# Nanobody design against a molybdopterin synthase sulfur carrier subunit

The target was the molybdopterin synthase sulfur carrier subunit from Planctomycetota.

Target sequence: MALLQFHVRLFARARDLAQTDTVCVPVDRAASDGTVTIGELKAALAEQVPALAPLMRNLLFAVGTDYADDSAAVRPTDEIACFPPVSGG

Starting nanobody, numbered sequentially along the chain: QVQLQESGGGLVQAGGSLRLSCTYSGQSFIPLAVGWFRQAPGKERETVATIDLRGGSTQYADAVKGRFTISRDNAKDTVYLEMNSLKPEDTAVYYCASLYRRGGEWRPLNWGQGTQVTVSS

Here is the predicted structure of the unmutated complex.
Amino acid sequence: MALLQFHVRLFARARDLAQTDTVCVPVDRAASDGTVTIGELKAALAEQVPALAPLMRNLLFAVGTDYADDSAAVRPTDEIACFPPVSGG
Amino acid sequence: QVQLQESGGGLVQAGGSLRLSCTYSGQSFIPLAVGWFRQAPGKERETVATIDLRGGSTQYADAVKGRFTISRDNAKDTVYLEMNSLKPEDTAVYYCASLYRRGGEWRPLNWGQGTQVTVSS
């Protein structure tokens, strides 16, 4: 059972806290179609980069050009971005 | 995914020194950490040393503390293992691997193919 490797680009404060702008996030519990949810990915990302854990519930994710909530499914080939919210919302 | 290649292995007399290199490559990312592992004949593969590529923090197996130094050159995408005061019991195939966190510990993710180090008495 191979680990799926997701690549998450980090922006703004998330990038600064992680001290890197890209993180490889391995997951060993994908759905049968090779996807995980953003919620599962958030938990796995926090394990890779503990500095993000206190902010994680406030971080936003995008898949391609679209914002994604925690229930959204993602594949390892997707372009995934992670960033803090912009004020004014 | 990330690919790793070791070099620098060889035959050396006890008390001697050797430097191993691990060059990693991959599409648009750098591993969080890299580790050196070794496997002697008839034994299980064991952790030798790890380095966090962001902050540079290191960990060493007790058997190599004071003799081996892991270091990084992020500009060259390379991690080194400087091995001094080598003993015959250091004889093994040495592997580098990219690392990920699981349960608060580093675990290997992607492996290199290994380089033989032989220390003669």
């Amino acid at each position: 059972m191979a680990l799926l490797q997701f690549h998450v680009r980090l922006f703004a404060r998330a990038r600064d806290l992680a001290q890197t702008d890209t993180v490889c996030v391995p997951v060993d519990r994908a759905a049968s179609d090779g996807t995980v949810t953003i919620g599962e990915l958030k938990a796995a990302l926090a394990e890779q980069v503990p500095a993000l854990a206190p902010l994680m519930r406030n971080l936003l994710f995008a898949v391609g050009t679209d914002y994604a909530d925690d229930s959204a499914a993602v594949r390892p080939t997707d372009e995934i971005a992670c960033f803090p919210p912009v004020s004014g919302g | 995914q990330v690919q790793l290649q070791e070099s620098g292995g060889g035959l050396v007399q006890a008390g001697g020194s050797l430097r191993l290199s691990c060059t990693y490559s991959g599409q648009s990312f750098i591993p969080l950490a890299v580790g050196w592992f070794r496997q002697a004949p008839g034994k299980e593969r064991e952790t030798v040393a790890t380095i966090d590529l962001r902050g540079g923090s290191t960990q060493y197996a007790d058997a190599v503390k004071g003799r081996f130094t892991i270091s990084r050159d992020n500009a060259k995408d390379t991690v080194y293992l400087e091995m001094n005061s080598l003993k015959p019991e250091d004889t093994a195939v040495y592997y580098c691997a990219s690392l990920y966190r699981r349960g608060g510990e580093w675990r290997p993710l992607n492996w290199g193919q290994g380089t033989q180090v032989t220390v003669s008495s």

All structures and binding outcomes described here were computed, not measured.

## CDR1 and the middle of CDR3

The first variant changed the binder's Gly104 to Arg, at a CDR3 position that grazed target Glu47. The predicted effect on binding was negligible. Arg104 found no lasting contact, so its positive charge apparently went unused. The starting design remained the template, the best design so far and the basis for the next variant.

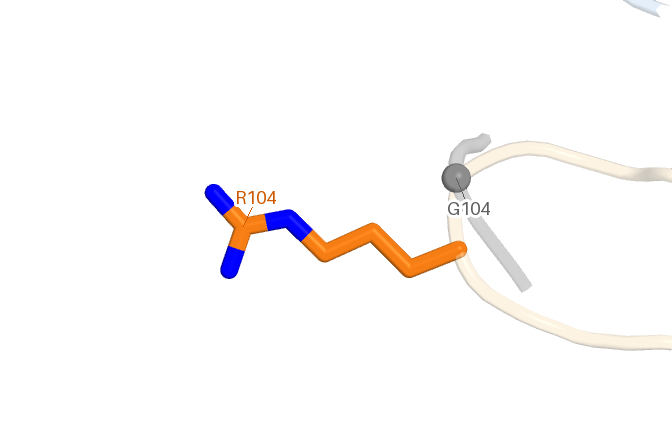
Gly104 to Arg, with the old residue in gray and the new in orange; target residues, blue in close-ups, are too distant to appear here. These views use one predicted model apiece and draw its polar contacts as dashes; the text goes by what most predictions agree on, which may be fewer bonds.

Ser28 to Thr and Leu32 to Pro were combined in CDR1, where Ser28 brushed target Thr22 and Leu32 rested against target Gln48. According to the model, the pair likely diminished binding severely, and it was dropped. The binder could no longer be placed reliably. Proline may have distorted the loop, though this variant alone could not separate the substitutions.

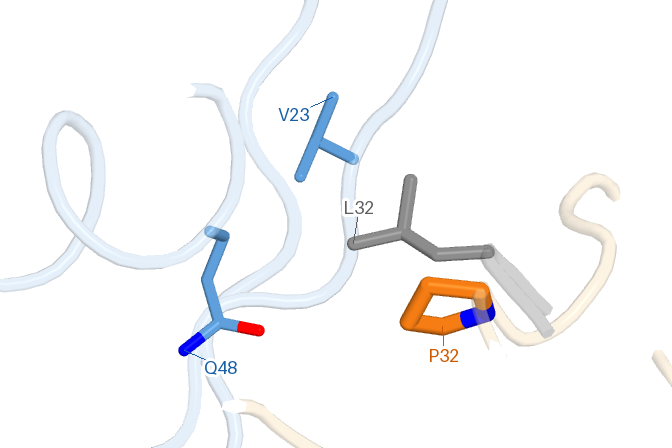
Leu32 to Pro, with target Val23 and Gln48.

Leu32 to Phe came with Gly104 to Val, altering the residues beside target Gln48 and Glu47, respectively. With the template as the baseline, predicted affinity fell sharply. No dependable binding geometry emerged, and neither substitution was kept. The ring may have been too bulky, or valine may have restricted CDR3.

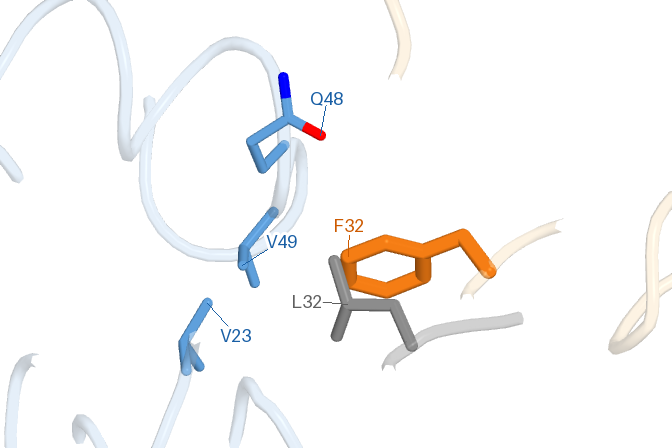
Leu32 to Phe, with target Val23, Gln48 and Val49.

Ser28 to Thr was then tried alone, at the glancing contact with target Thr22. The computed outcome for target engagement was essentially no change, and the template stood. Thr28 touched Thr22 just as lightly, while binder Arg54 lost its hydrogen bond to target Ala18. This tolerance pointed to Pro32 as the likely problem in the earlier pair.

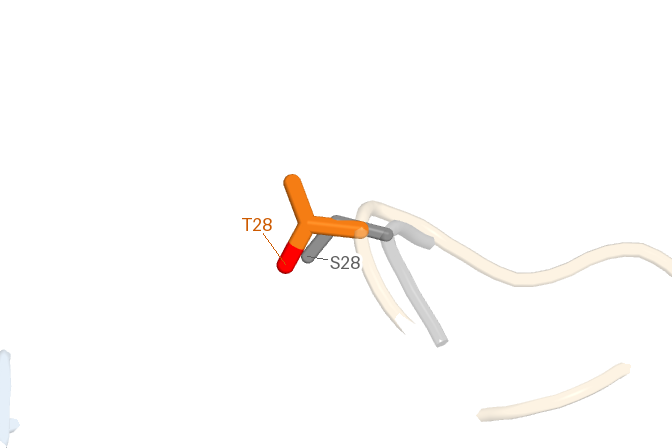
Ser28 to Thr, with no target residue near enough to draw.

## CDR2 and target Ala18 to Thr20

Arg54 to Trp replaced the CDR2 residue that hydrogen-bonded to the backbone of target Ala18. The variant was expected to bind far more weakly than the template and was set aside. Its position on the target was uncertain; perhaps a broad, rigid indole could not fit where flexible arginine had.

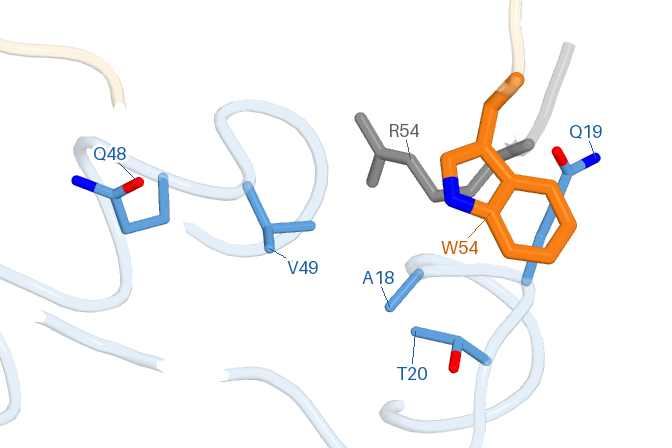
Arg54 to Trp, with target Ala18, Gln19, Thr20, Gln48 and Val49.

Gly55 to Phe added a ring at the neighboring position, which had no stable target contact. The modelled effect on binding was positive, and this variant became the template. Phe55 lay against target Gln19, and binder Arg54 now packed against target Gln19 and Thr20. The ring probably covered surface that glycine could not reach, and may have steadied its neighbor.

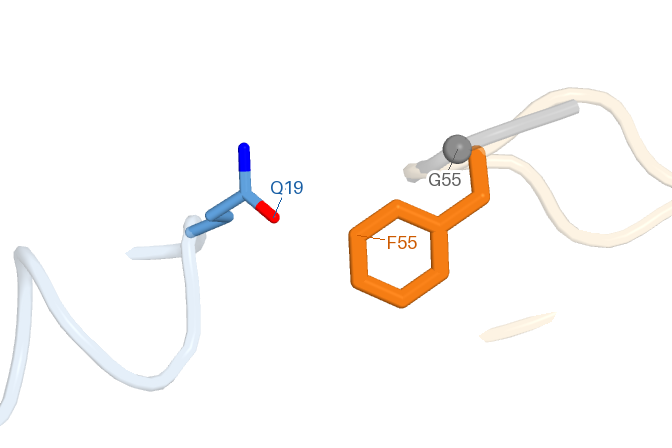
Gly55 to Phe, with target Gln19.

Arg54 to Val shortened the side chain that now engaged target Ala18, Gln19 and Thr20. The prediction was neither favorable nor unfavorable, so arginine stayed. Val54 kept only the Gln19 contact, and binder Leu109 lost touch with target Leu3. The hydrogen bond to Ala18 therefore seemed dispensable, at least with Phe55 present.

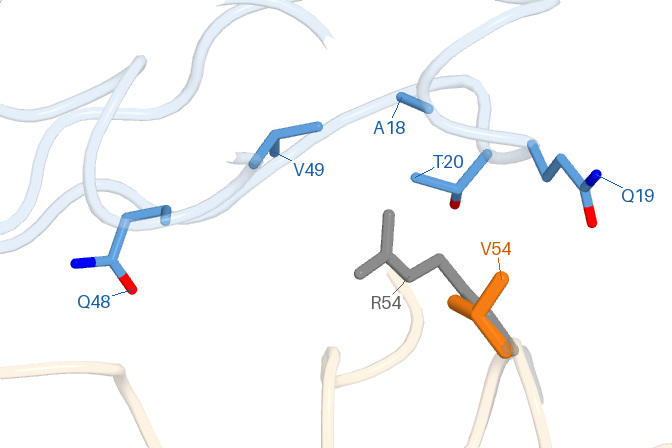
Arg54 to Val, with target Ala18, Gln19, Thr20, Gln48 and Val49.

## Around target Gln48

Arg101 to Leu changed a CDR3 residue that leaned on target Gln48 and hydrogen-bonded to it through the binder's backbone. The model indicated that this likely enhanced binding, and Leu101 joined Phe55 in the template. Both interactions with Gln48 persisted, while binder Leu109 lost its contact with target Leu3. The contacts did not explain the gain, though leucine may have offered similar packing without the cost of confining a long, charged side chain.

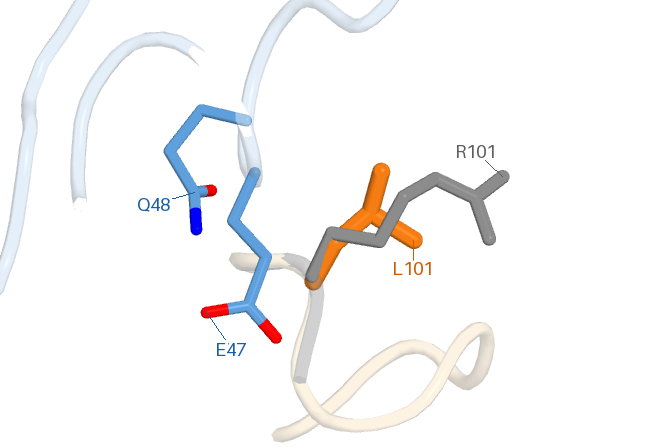
Arg101 to Leu, with target Glu47 and Gln48.

Leu32 to Ala trimmed a CDR1 side chain that by now touched target Val23 as well as Gln48. Relative to the template, it greatly lowered predicted affinity, and leucine was retained. Ala32 made no consistent contact, and hydrogen bonds disappeared between binder Arg54 and target Ala18 and between binder Asn110 and target Gln5. Leucine probably filled a space that helped seat the whole binder, a reading consistent with the proline and phenylalanine variants.

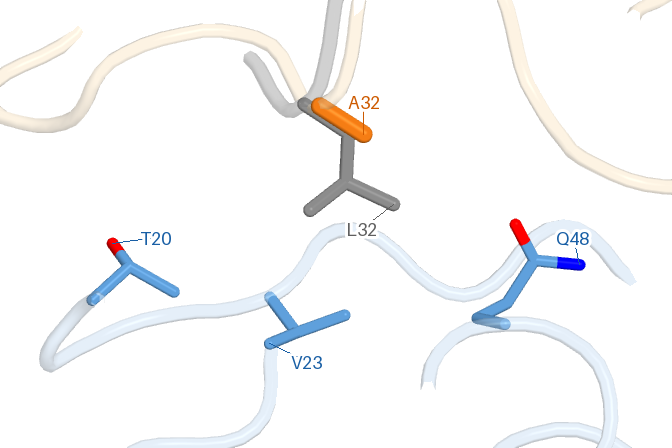
Leu32 to Ala, with target Thr20, Val23 and Gln48.

## The target's strands and flanking contacts

Phe29 to Tyr and Ile30 to Ala were made together in CDR1. Phe29 had lain across target His7, Arg9 and Thr22, while the backbone of Ile30 hydrogen-bonded to Thr22. The predicted outcome was an improvement, and both substitutions entered the template. Tyr29 hydrogen-bonded to target His7 and packed against His7, Thr22, Val23 and Cys24, whereas Ala30 had no lasting contact. The hydroxyl plausibly anchored the ring on these strands, but this variant could not apportion the credit.

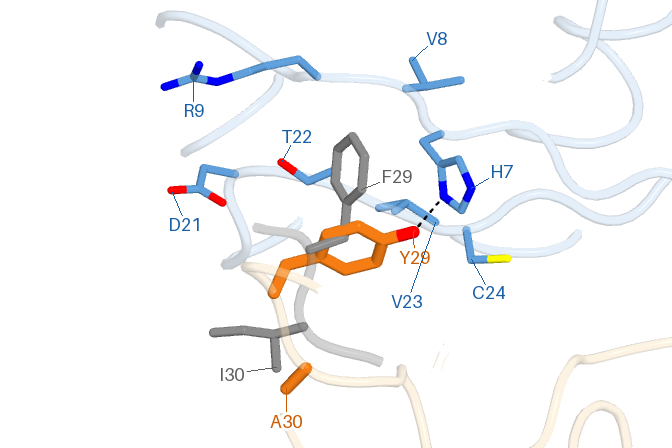
Phe29 to Tyr and Ile30 to Ala, with target residues including His7, Arg9, Thr22, Val23 and Cys24.

Arg54 to Asn in CDR2 was paired with Asn110 to Tyr in CDR3. The arginine had engaged target Ala18, Gln19 and Thr20, and Asn110 had hydrogen-bonded to target Gln5. Much weaker binding than the template's was predicted, and the pair was discarded. Asn54 touched only Gln19, while Tyr110 kept the Gln5 bond and added packing there. Binder Leu101 gained contact with target Pro50, but the binder's framework Gln1 lost its hydrogen bond to Gln5, and Tyr29 parted from target Val23. Crowding around Gln5 was one possible cause, although neither substitution was isolated.

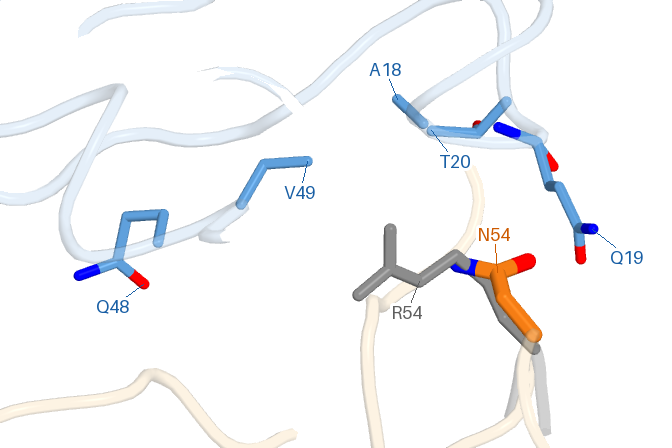
Arg54 to Asn, with target Ala18, Gln19, Thr20, Gln48 and Val49.

Leu101 to Arg restored the starting residue where leucine packed against and hydrogen-bonded to target Gln48. The computed effect on binding was strongly negative, so leucine stayed. Arg101 made the same local contacts, but binder Tyr29 lost target Val23 and binder Arg54 lost target Thr20. This supported the earlier preference for leucine and suggested that position 101 influenced how the other loops sat.

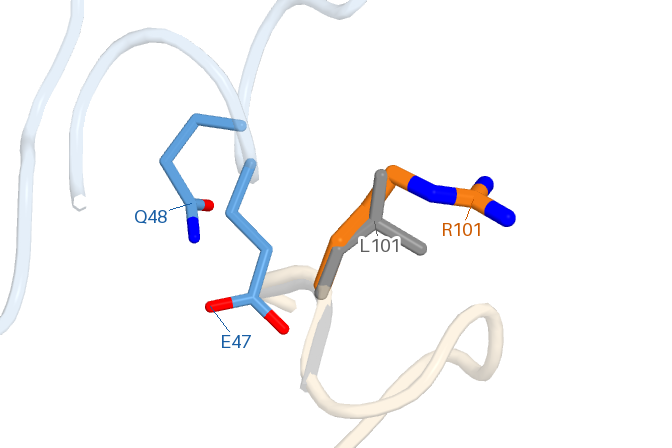
Leu101 to Arg, with target Glu47 and Gln48.

Tyr29 to Trp and Arg54 to Pro altered both the ring bonded to target His7 and the side chain spanning target Ala18 to Thr20. The prediction was highly unfavorable, and neither was adopted. Trp29 still touched target His7 and Thr22 but lacked the hydrogen bond and the packing against Val23 and Cys24. Pro54 reached only target Gln19. An ill-fitting indole, a constrained CDR2 backbone or both could have been responsible.

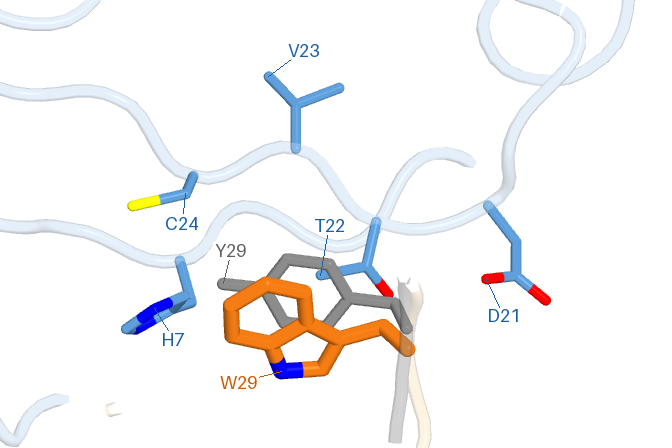
Tyr29 to Trp, with target His7, Asp21, Thr22, Val23 and Cys24.

## CDR3 along target Leu3, Pro26 and Gln48

Tyr100 to Phe was combined with Trp106 to Glu. Tyr100 had rested on target Leu3 and Pro26, while Trp106 had no regular target partner. By the model's account, binding likely diminished greatly, and the template was unchanged. Phe100 preserved the packing, and Glu106 stayed off the target. Binder Arg102 gained a hydrogen bond to the backbone of target Pro26, while binder Tyr29 lost target Val23. These shifts hardly explained so large a drop; the tryptophan or the tyrosine hydroxyl may have supported the shape of CDR3.

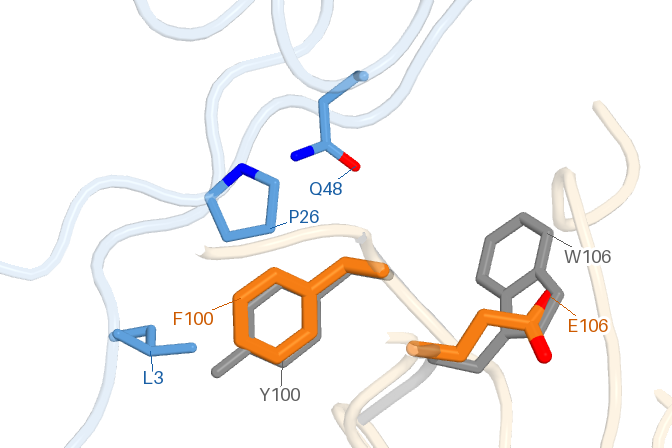
Tyr100 to Phe and Trp106 to Glu, with target Leu3, Pro26 and Gln48.

Leu101 to Arg, at the contact with target Gln48, was next paired with Arg107 to Glu, at a position without steady target contact. Against the template, the pair lowered predicted affinity and was not kept. Arg101 held both Gln48 interactions, Glu107 found no target partner, and binder Tyr29 again lost target Val23. The drop was milder than with Arg101 alone, so Glu107 may have partly compensated, perhaps by offsetting the added positive charge.

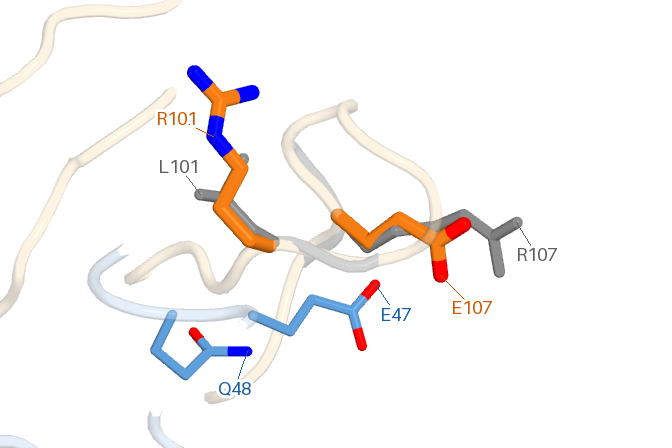
Leu101 to Arg and Arg107 to Glu, with target Glu47 and Gln48.

Leu109 to Phe enlarged a side chain lying against target Gln5 and Pro26. The modelled outcome for engagement was a large loss, and leucine remained. Phe109 kept those contacts and added target Leu3 and Cys24, but binder Tyr29 lost target Val23, and binder Arg54 lost target Gln19 and Thr20. The ring seemed to gain local contact at the expense of the fit of CDR1 and CDR2.

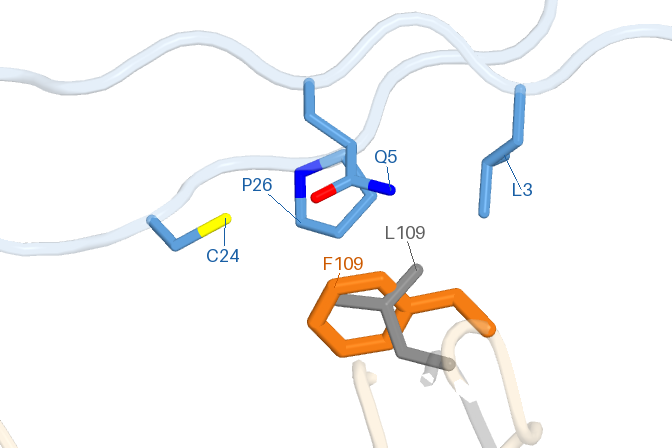
Leu109 to Phe, with target Leu3, Gln5, Cys24 and Pro26.

## Target Gln5, His7 and the CDR2 edge

Tyr29 to Phe removed the hydroxyl from the CDR1 residue that bonded to target His7 and covered Thr22 to Cys24. This variant was expected to bind more weakly than the template, so tyrosine was kept. Phe29 packed against only His7 and Thr22, with no hydrogen bond. Because binder Ala30 was unchanged, the comparison isolated a benefit of the hydroxyl, which probably also positioned the ring.

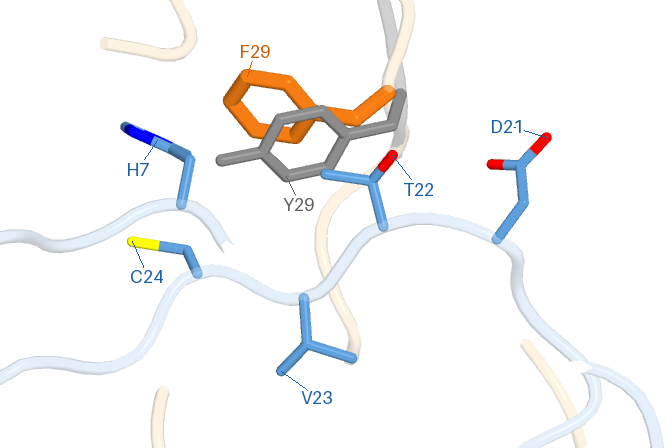
Tyr29 to Phe, with target His7, Asp21, Thr22, Val23 and Cys24.

Leu109 to Gln placed a polar side chain at the CDR3 contact with target Gln5 and Pro26. Its predicted effect on binding was markedly negative, and it was dropped. Gln109 retained that packing and hydrogen-bonded to Gln5, but binder Tyr29 stopped packing against target His7, and binder Arg54 lost target Thr20. The new bond may not have repaid the cost of stripping water from an amide. Together with the phenylalanine result, this suggested that both shape and hydrophobicity mattered here.

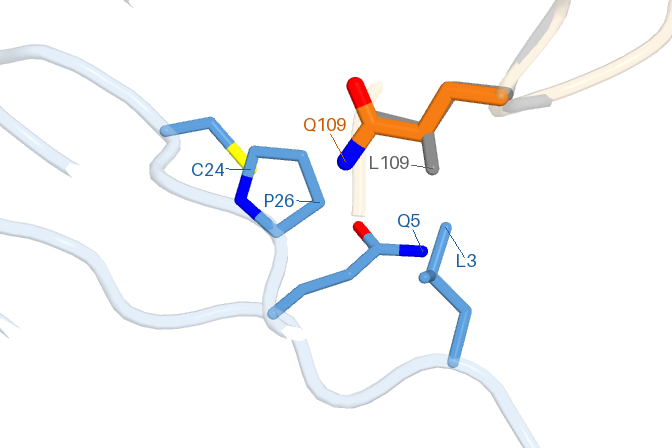
Leu109 to Gln, with target Leu3, Gln5, Cys24 and Pro26.

Gln27 to Leu in CDR1 accompanied Arg54 to Tyr in CDR2. Gln27 had skimmed target His7, and Arg54 had engaged target Ala18, Gln19 and Thr20. The pair was computed to be very unfavorable, and the template stood. No trustworthy placement of the binder was found. The result echoed Trp54 and fitted a poor tolerance for aromatic rings there, but Leu27 could also have contributed.

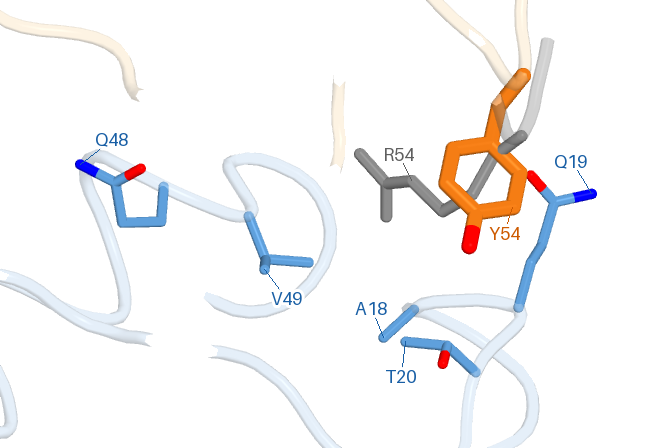
Arg54 to Tyr, with target Ala18, Gln19, Thr20, Gln48 and Val49.

## The interface as a whole

The best design carried Phe29 to Tyr, Ile30 to Ala, Gly55 to Phe and Arg101 to Leu. It was predicted to bind far better than the starting nanobody, and its interface was modelled with confidence.

Final sequence: QVQLQESGGGLVQAGGSLRLSCTYSGQSYAPLAVGWFRQAPGKERETVATIDLRFGSTQYADAVKGRFTISRDNAKDTVYLEMNSLKPEDTAVYYCASLYLRGGEWRPLNWGQGTQVTVSS

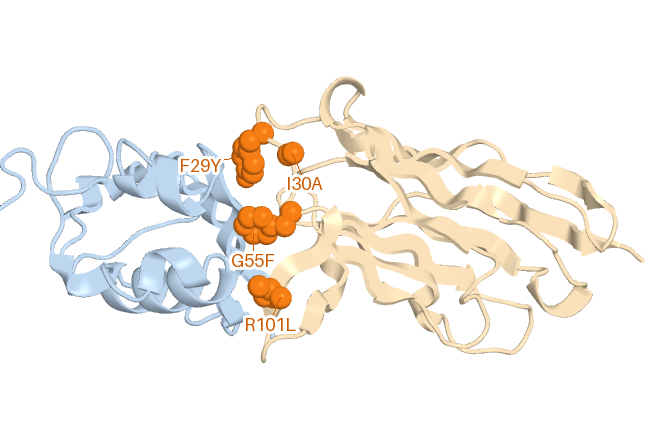
The final complex, with the target in pale blue, the binder in pale orange and the side chains that differ from the start as orange spheres.

Along the target's strands, the predictions favored tyrosine at binder position 29, bonded to target His7, and leucine at 109, against target Gln5 and Pro26. Around target Gln48 they favored leucines at binder positions 32 and 101, and beside target Gln19 a phenylalanine at 55. Binder position 54 accepted arginine or valine, while the contribution of Ala30 was never isolated.

The rest of the modelled interface ran from binder Gln1 and Asn110 to target Gln5, from binder Tyr100 to target Leu3 and Pro26, and from the backbone of binder Gly103 to target Glu47, with a salt bridge between binder Arg102 and target Asp28. None of these binder residues was changed alone, so their side-chain requirements remained open.

The predictions argued against shrinking binder Leu32, removing the Tyr29 hydroxyl, or using tryptophan at 54, arginine at 101, or phenylalanine or glutamine at 109. Paired substitutions also cast doubt on proline or phenylalanine at 32 and on replacing Tyr100 and Trp106 together. Overall, they favored well-fitted hydrophobic side chains and an anchoring hydroxyl, with all three loops seated at once, over extra local contacts that displaced another loop.